Shaping a nanobody against a carboxypeptidase-like regulatory domain

A glycine, the one amino acid with no side chain, sits in a loop at this binding site, among neighbouring loops and strands. The target is a carboxypeptidase-like regulatory domain-containing protein from Chitinophagaceae, possibly just one domain of it, and the binder is a nanobody (VHH). Every structure and effect here is computed rather than measured, with each effect resting on a model's assessment of the interface.

Target sequence: MQNKQLLFVLLILFFSSRGIAQADSRTLTGIVTTEHGTPIEGVSVQIKGKRYFSGSQADGIYYIPVKESDSVLVFRYAGYNTQEVKITGEREYNISLRKKTPQFASSFR

Starting nanobody: QVQLVESGGGLVQAGGSLRLSCAASGFTSSIFLMAWYRQAPGKEREWVAAIKVSSGDTKYADSVKGRFTISRDNAKNTVYLQMNSLKPEDTAVYYCYVVRRGIYWGQGTQVTVSA

Here is the predicted structure of the unmutated complex.
Amino acid sequence: MQNKQLLFVLLILFFSSRGIAQADSRTLTGIVTTEHGTPIEGVSVQIKGKRYFSGSQADGIYYIPVKESDSVLVFRYAGYNTQEVKITGEREYNISLRKKTPQFASSFR
Amino acid sequence: QVQLVESGGGLVQAGGSLRLSCAASGFTSSIFLMAWYRQAPGKEREWVAAIKVSSGDTKYADSVKGRFTISRDNAKNTVYLQMNSLKPEDTAVYYCYVVRRGIYWGQGTQVTVSA
């Protein structure tokens, strides 16, 4: 009986400590569009150098949690130029993506 | 509270000019992009021109390049479309379009170009 109550108290305190240690994260948001202003669904939004990423929704809006140590967002979509954006102090980052122009294999020249 | 007020449409002969305006109000933070779309009878709405507010960068549909100019007045959140060398195929309802964490459409202004 008391061991179960002690275990519950320890688990609650343990989770509370972990929650406090993660309280420095914040959520960035914005809209991803074409150069015409058309929202793009399914754009990959990733913190540079990390495996975690989010996606833009049907309205082009995305949400991505970041930490103070995170410095660059990377926006990727098939057929569009990848865009990197420095994280400053703002909460909202709105991005337009440019379609790739057909490229001849210049790296082979 | 967001309002888009379009003006400047009308009837003009081919080769003529019109200047459309769209005044945007009620936005509490910076607008990202302003644009014009148009819809001719029986056709889908099509993009005409866009301007990114912070950079001033402009883009145009191929059908209007060299004839139309999009611009803005930073002080008033107003976007303009100067339409020169108008053709009958430019006849449409022209819509103001604003992007800021969401999409906002104007009511449209009719442009009619007679041969």

Residues are numbered sequentially along each chain, not by an antibody scheme. Each step makes one or two swaps in the baseline, the best nanobody so far.

Step 1. In the binder's CDR3, Y97 rests against target G37 and hydrogen-bonds to its backbone, while G102 grazes target I31. Do Y97L and G102I together strengthen the hold on the target?

Result: No, predicted binding gets far weaker, and no reliable pose emerges. Leucine cannot make tyrosine's hydrogen bond, and isoleucine adds bulk where there was none. Either could be responsible.

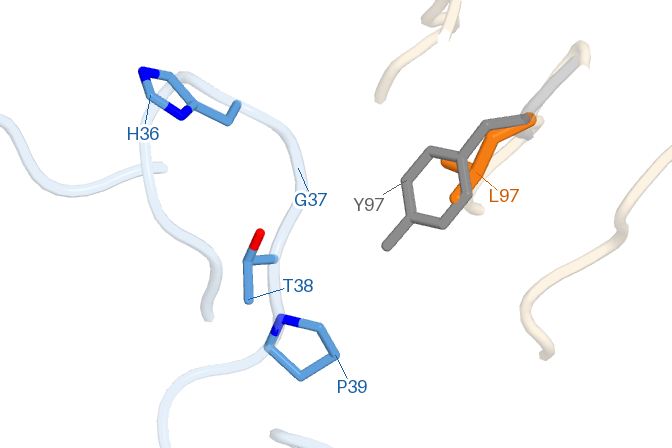
Y97L laid onto the baseline pose near target H36, G37, T38 and P39, with the old side chain gray, the new one orange and target residues blue. Throughout, dashed lines are the polar contacts of just the one model drawn; the text goes by what most predictions agree on, which may be fewer bonds.

Step 2. Binder I103, also in CDR3, leans on target P39. Does the I103T variant hold on as well as before?

Result: Yes, and it is predicted to hold better. Threonine keeps the P39 contact, and binder R101 gains a hydrogen bond to target T29. A smaller, more polar side chain may let the loop settle more favorably. I103T joins the baseline.

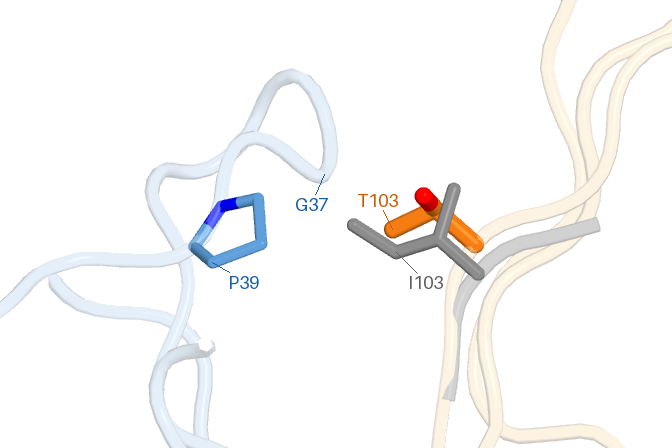
I103T beside target G37 and P39.

Step 3. Binder L33, in CDR1, sits against target G37. If only gains in predicted binding count, does L33F qualify?

Result: It doesn't; predicted binding drops sharply, and the model cannot place the nanobody with confidence. A rigid ring probably fits poorly so close to the target's backbone.

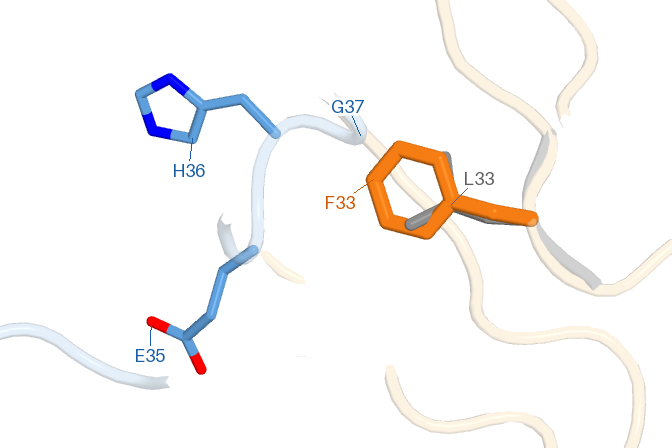
L33F laid onto the baseline pose near target E35, H36 and G37.

Step 4. Binder S55, in CDR2, has no lasting contact with the target. What happens to affinity with S55D?

Result: Predicted affinity holds about steady. The aspartate finds no partner either, and binder D57 now lies near the like-charged target E35, at no evident cost. The baseline is unchanged.

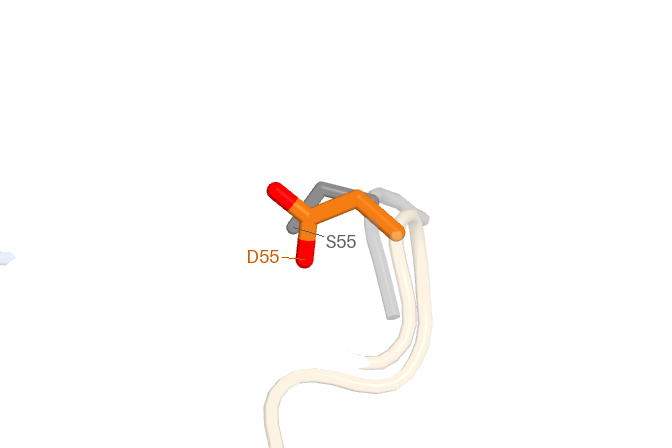
S55D, with no target residue close enough to draw.

Step 5. Binder K52, in CDR2, hydrogen-bonds to target S96. Binder R101, in CDR3, hydrogen-bonds to target T29 and Y63 and lies against T29, I61 and E92. With K52D and R101Y, does the binder become less sticky?

Result: Yes, far less sticky in the prediction, with no dependable pose. Two long, positive hydrogen-bond donors disappear from an acidic site, which plausibly hurts, but this step cannot divide the blame.

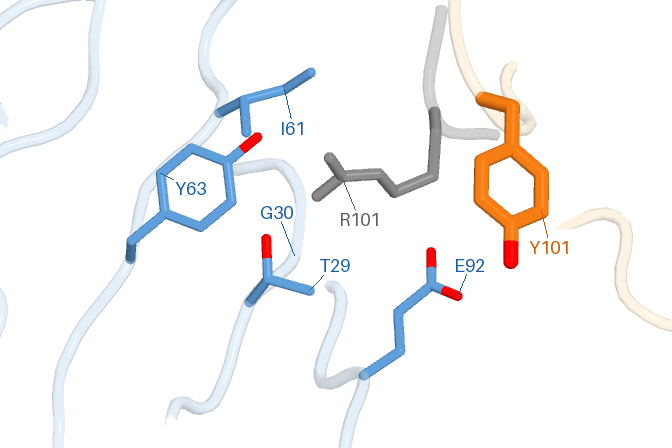
R101Y laid onto the baseline pose near target T29, G30, I61, Y63 and E92.

Step 6. Binder Y97 still touches target G37 and bonds to its backbone. How does Y97H compare with the baseline?

Result: It is predicted to underperform badly, and its placement is uncertain. Histidine is aromatic and can donate a hydrogen bond, but it is shorter and probably cannot reach where the tyrosine hydroxyl does.

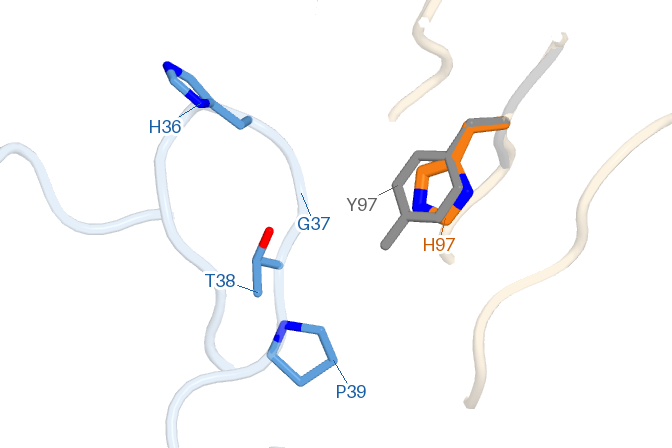
Y97H laid onto the baseline pose near target H36, G37, T38 and P39.

Step 7. Binder Y97 meets target G37, and binder G102 skims target I31. Do Y97S and G102S strengthen the hold?

Result: No, modelled binding is far weaker, without a convincing pose. Serine has a hydroxyl but no ring to carry it out to the target. G102S may contribute, though losing tyrosine is common to all three variants at 97.

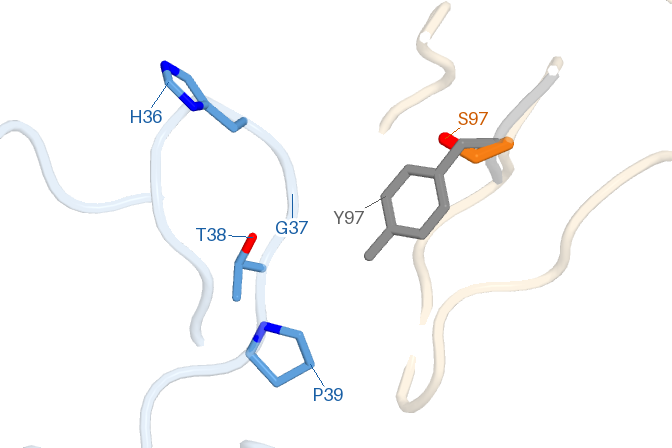
Y97S laid onto the baseline pose near target H36, G37, T38 and P39.

Step 8. Neither S54 nor S55 in the binder's CDR2 touches the target consistently. Does the variant with S54K and S55D hold on as well as before?

Result: Yes, and the prediction is better still. K54 forms a salt bridge with target E90, while D55 remains unpartnered. Since S55D alone changed little, the lysine is the likely source of the gain. Both swaps enter the baseline.

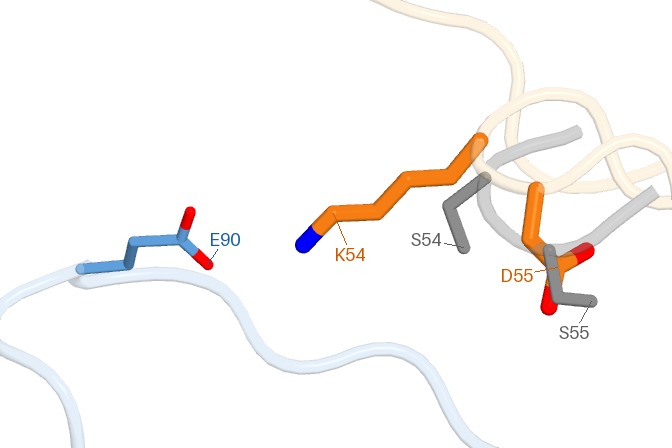
S54K and S55D with target E90.

Step 9. Binder A50, in CDR2, only brushes target E35. Does A50E qualify as an improvement?

Result: It doesn't; predicted binding falls steeply, and no pose can be trusted. The swap probably crowds a small space while setting one negative charge beside another.

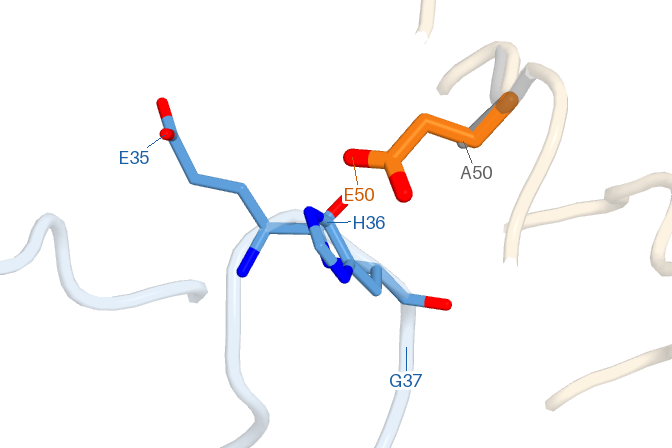
A50E laid onto the baseline pose near target E35, H36 and G37.

Step 10. Binder L33 still rests on target G37. What happens to affinity with L33I?

Result: Predicted affinity falls a long way, leaving no clear pose. Isoleucine matches leucine in size but branches nearer the backbone, so shape seems to matter here as well as greasiness.

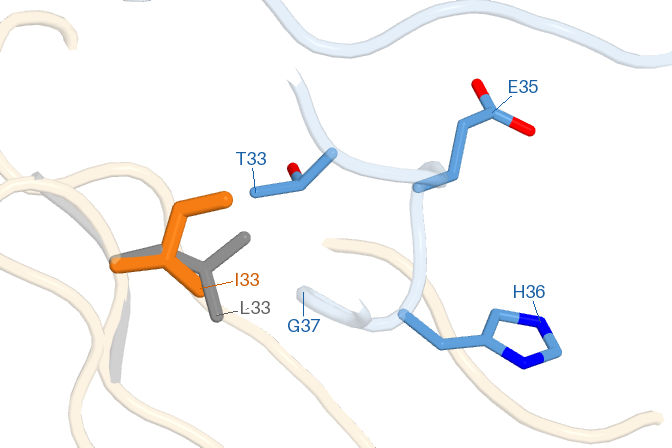
L33I laid onto the baseline pose near target T33, E35, H36 and G37.

Step 11. Binder F32, in CDR1, lies across target N94, I95 and S96, and binder K52 hydrogen-bonds to that same S96. With F32I and K52Y, does the binder become less sticky?

Result: Yes, it is predicted to be much less sticky, and the model settles on no firm arrangement. Losing a flat ring against the strand could explain this, as could replacing a flexible lysine with a bulky ring. The two are not separated.

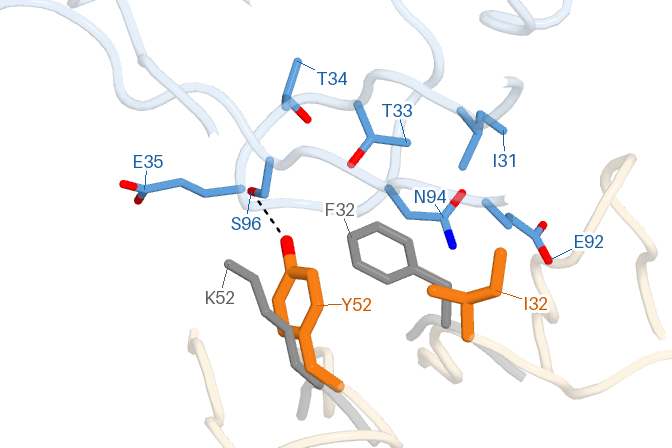
F32I and K52Y near target I31, T33, T34, E35, E92, N94 and S96.

Step 12. Binder R100, in CDR3, makes no regular contact with the target. How does R100T compare with the baseline?

Result: It is predicted to outperform it. T100 lightly touches target I31, and neighbouring binder R101 gains a salt bridge with target E92. Removing a long, unpartnered arginine may help the loop sit well. R100T is carried forward.

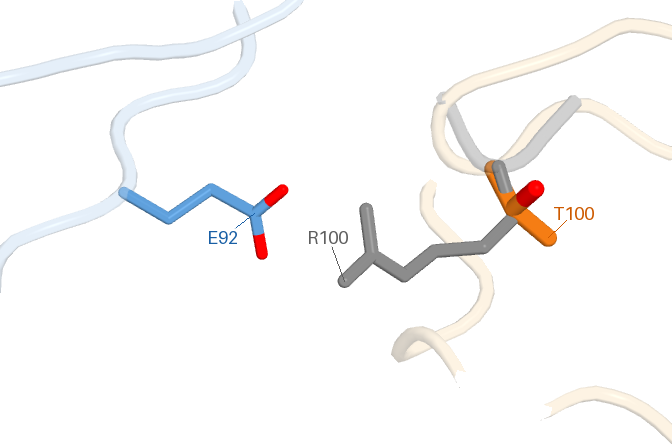
R100T with target E92.

Step 13. Binder K52 hydrogen-bonds to target S96, and binder T100 grazes target I31. Do K52E and T100S strengthen the hold?

Result: No, predicted binding gets weaker. E52 still bonds to S96 and S100 still grazes I31, but binder R101 loses its salt bridge with target E92. Reversing a charge near an acidic surface may be the cost, although neither swap is tested alone.

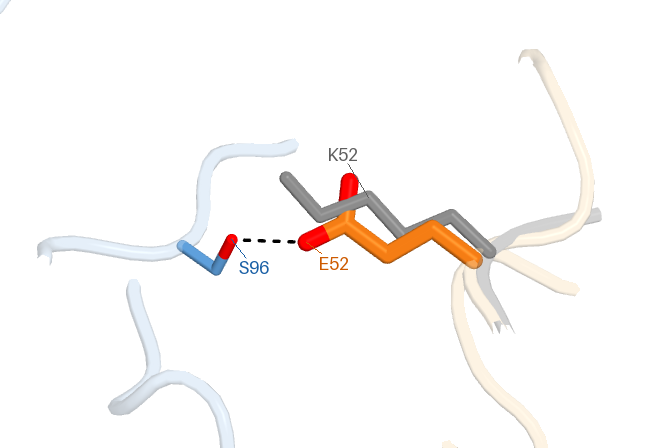
K52E with target S96.

Step 14. Binder L33 contacts target G37, and binder T100 is just within reach of target I31. Does the variant with L33M and T100S hold on as well as before?

Result: Yes, it is predicted to hold even better. Both contacts persist, and binder S30 gains a hydrogen bond to target E92. Binder R101 loses its packing against target T29 and its E92 salt bridge, so that bridge appears dispensable. Flexible, unbranched methionine may fit where phenylalanine and isoleucine do not, but the credit belongs to the pair. Both join the baseline.

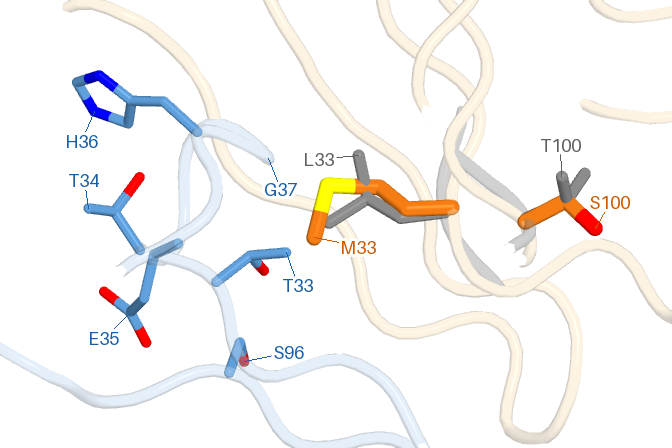
L33M and T100S near target T33, T34, E35, H36, G37 and S96.

Step 15. Binder R101 now hydrogen-bonds to target T29 and Y63 and rests on I61. Does R101Y qualify as an improvement?

Result: It doesn't; predicted binding goes far down, with no credible pose. Tyrosine probably cannot replace arginine's reach and multiple hydrogen-bond donors. This swap alone may have been enough to explain step 5.

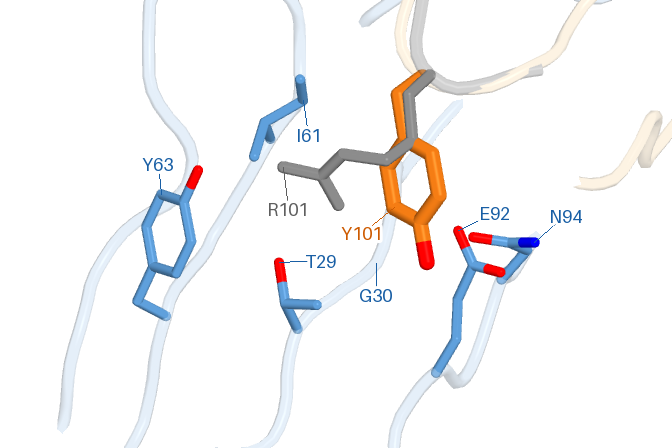
R101Y laid onto the baseline pose near target T29, G30, I61, Y63, E92 and N94.

Step 16. Binder K59, in CDR2, starts out salt-bridged to target E35 but by now only brushes it. What happens to affinity with K59W?

Result: Predicted affinity falls, although tryptophan packs against E35 and hydrogen-bonds to its backbone. These added contacts do not explain the loss; giving up a positive charge near the glutamate might.

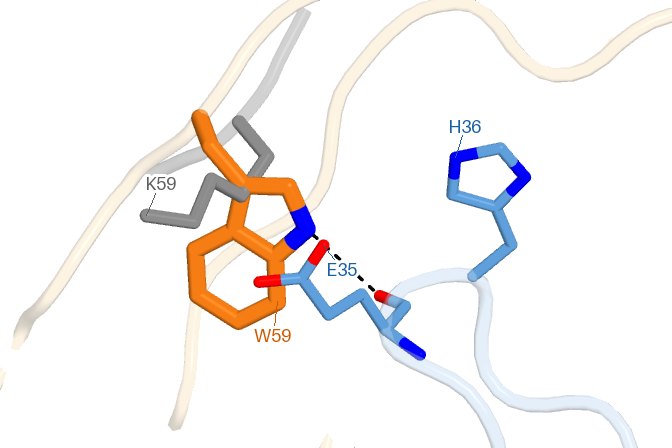
K59W beside target E35 and H36.

The best design is the one from step 14, which differs from the start by L33M, S54K, S55D, R100S and I103T. It is predicted to bind far better, with a confidently modelled interface.

Final nanobody: QVQLVESGGGLVQAGGSLRLSCAASGFTSSIFMMAWYRQAPGKEREWVAAIKVKDGDTKYADSVKGRFTISRDNAKNTVYLQMNSLKPEDTAVYYCYVVSRGTYWGQGTQVTVSA

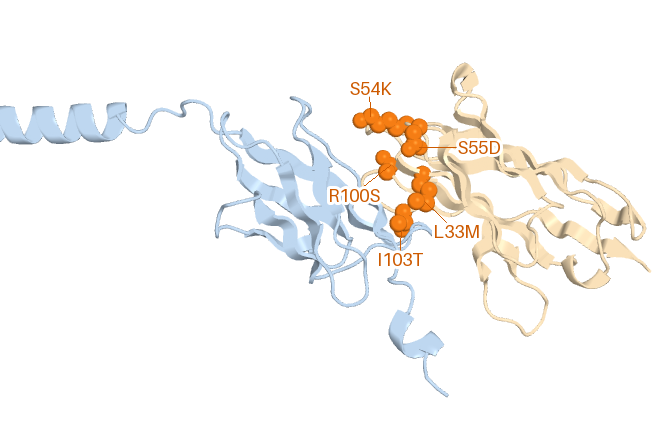
The final complex, with the target pale blue, the binder pale orange and side chains that differ from the start as orange spheres.

The predictions favor a binder that fits closely around the target loop holding H36 and G37. They want tyrosine at binder 97 to reach the G37 backbone, and methionine or leucine at 33. Binder Y37 and W47 engage target H36, and binder V99 lies against target I31 and G37, though these three are never varied.

Around that loop, the predictions favor arginine at binder 101 for target T29, I61 and Y63, and lysine at 54 for target E90. The best design also keeps binder F32 along target N94 to S96, K52 bonded to target S96, and K59 near target E35; F32 and K52 are changed only in pairs. Small polar residues suit binder 100 and 103, while 55 accepts serine or aspartate.

The predictions argue against shortening binder Y97, placing phenylalanine or isoleucine at 33, adding glutamate at 50, or trading the positive side chains at 59 and 101 for aromatic rings.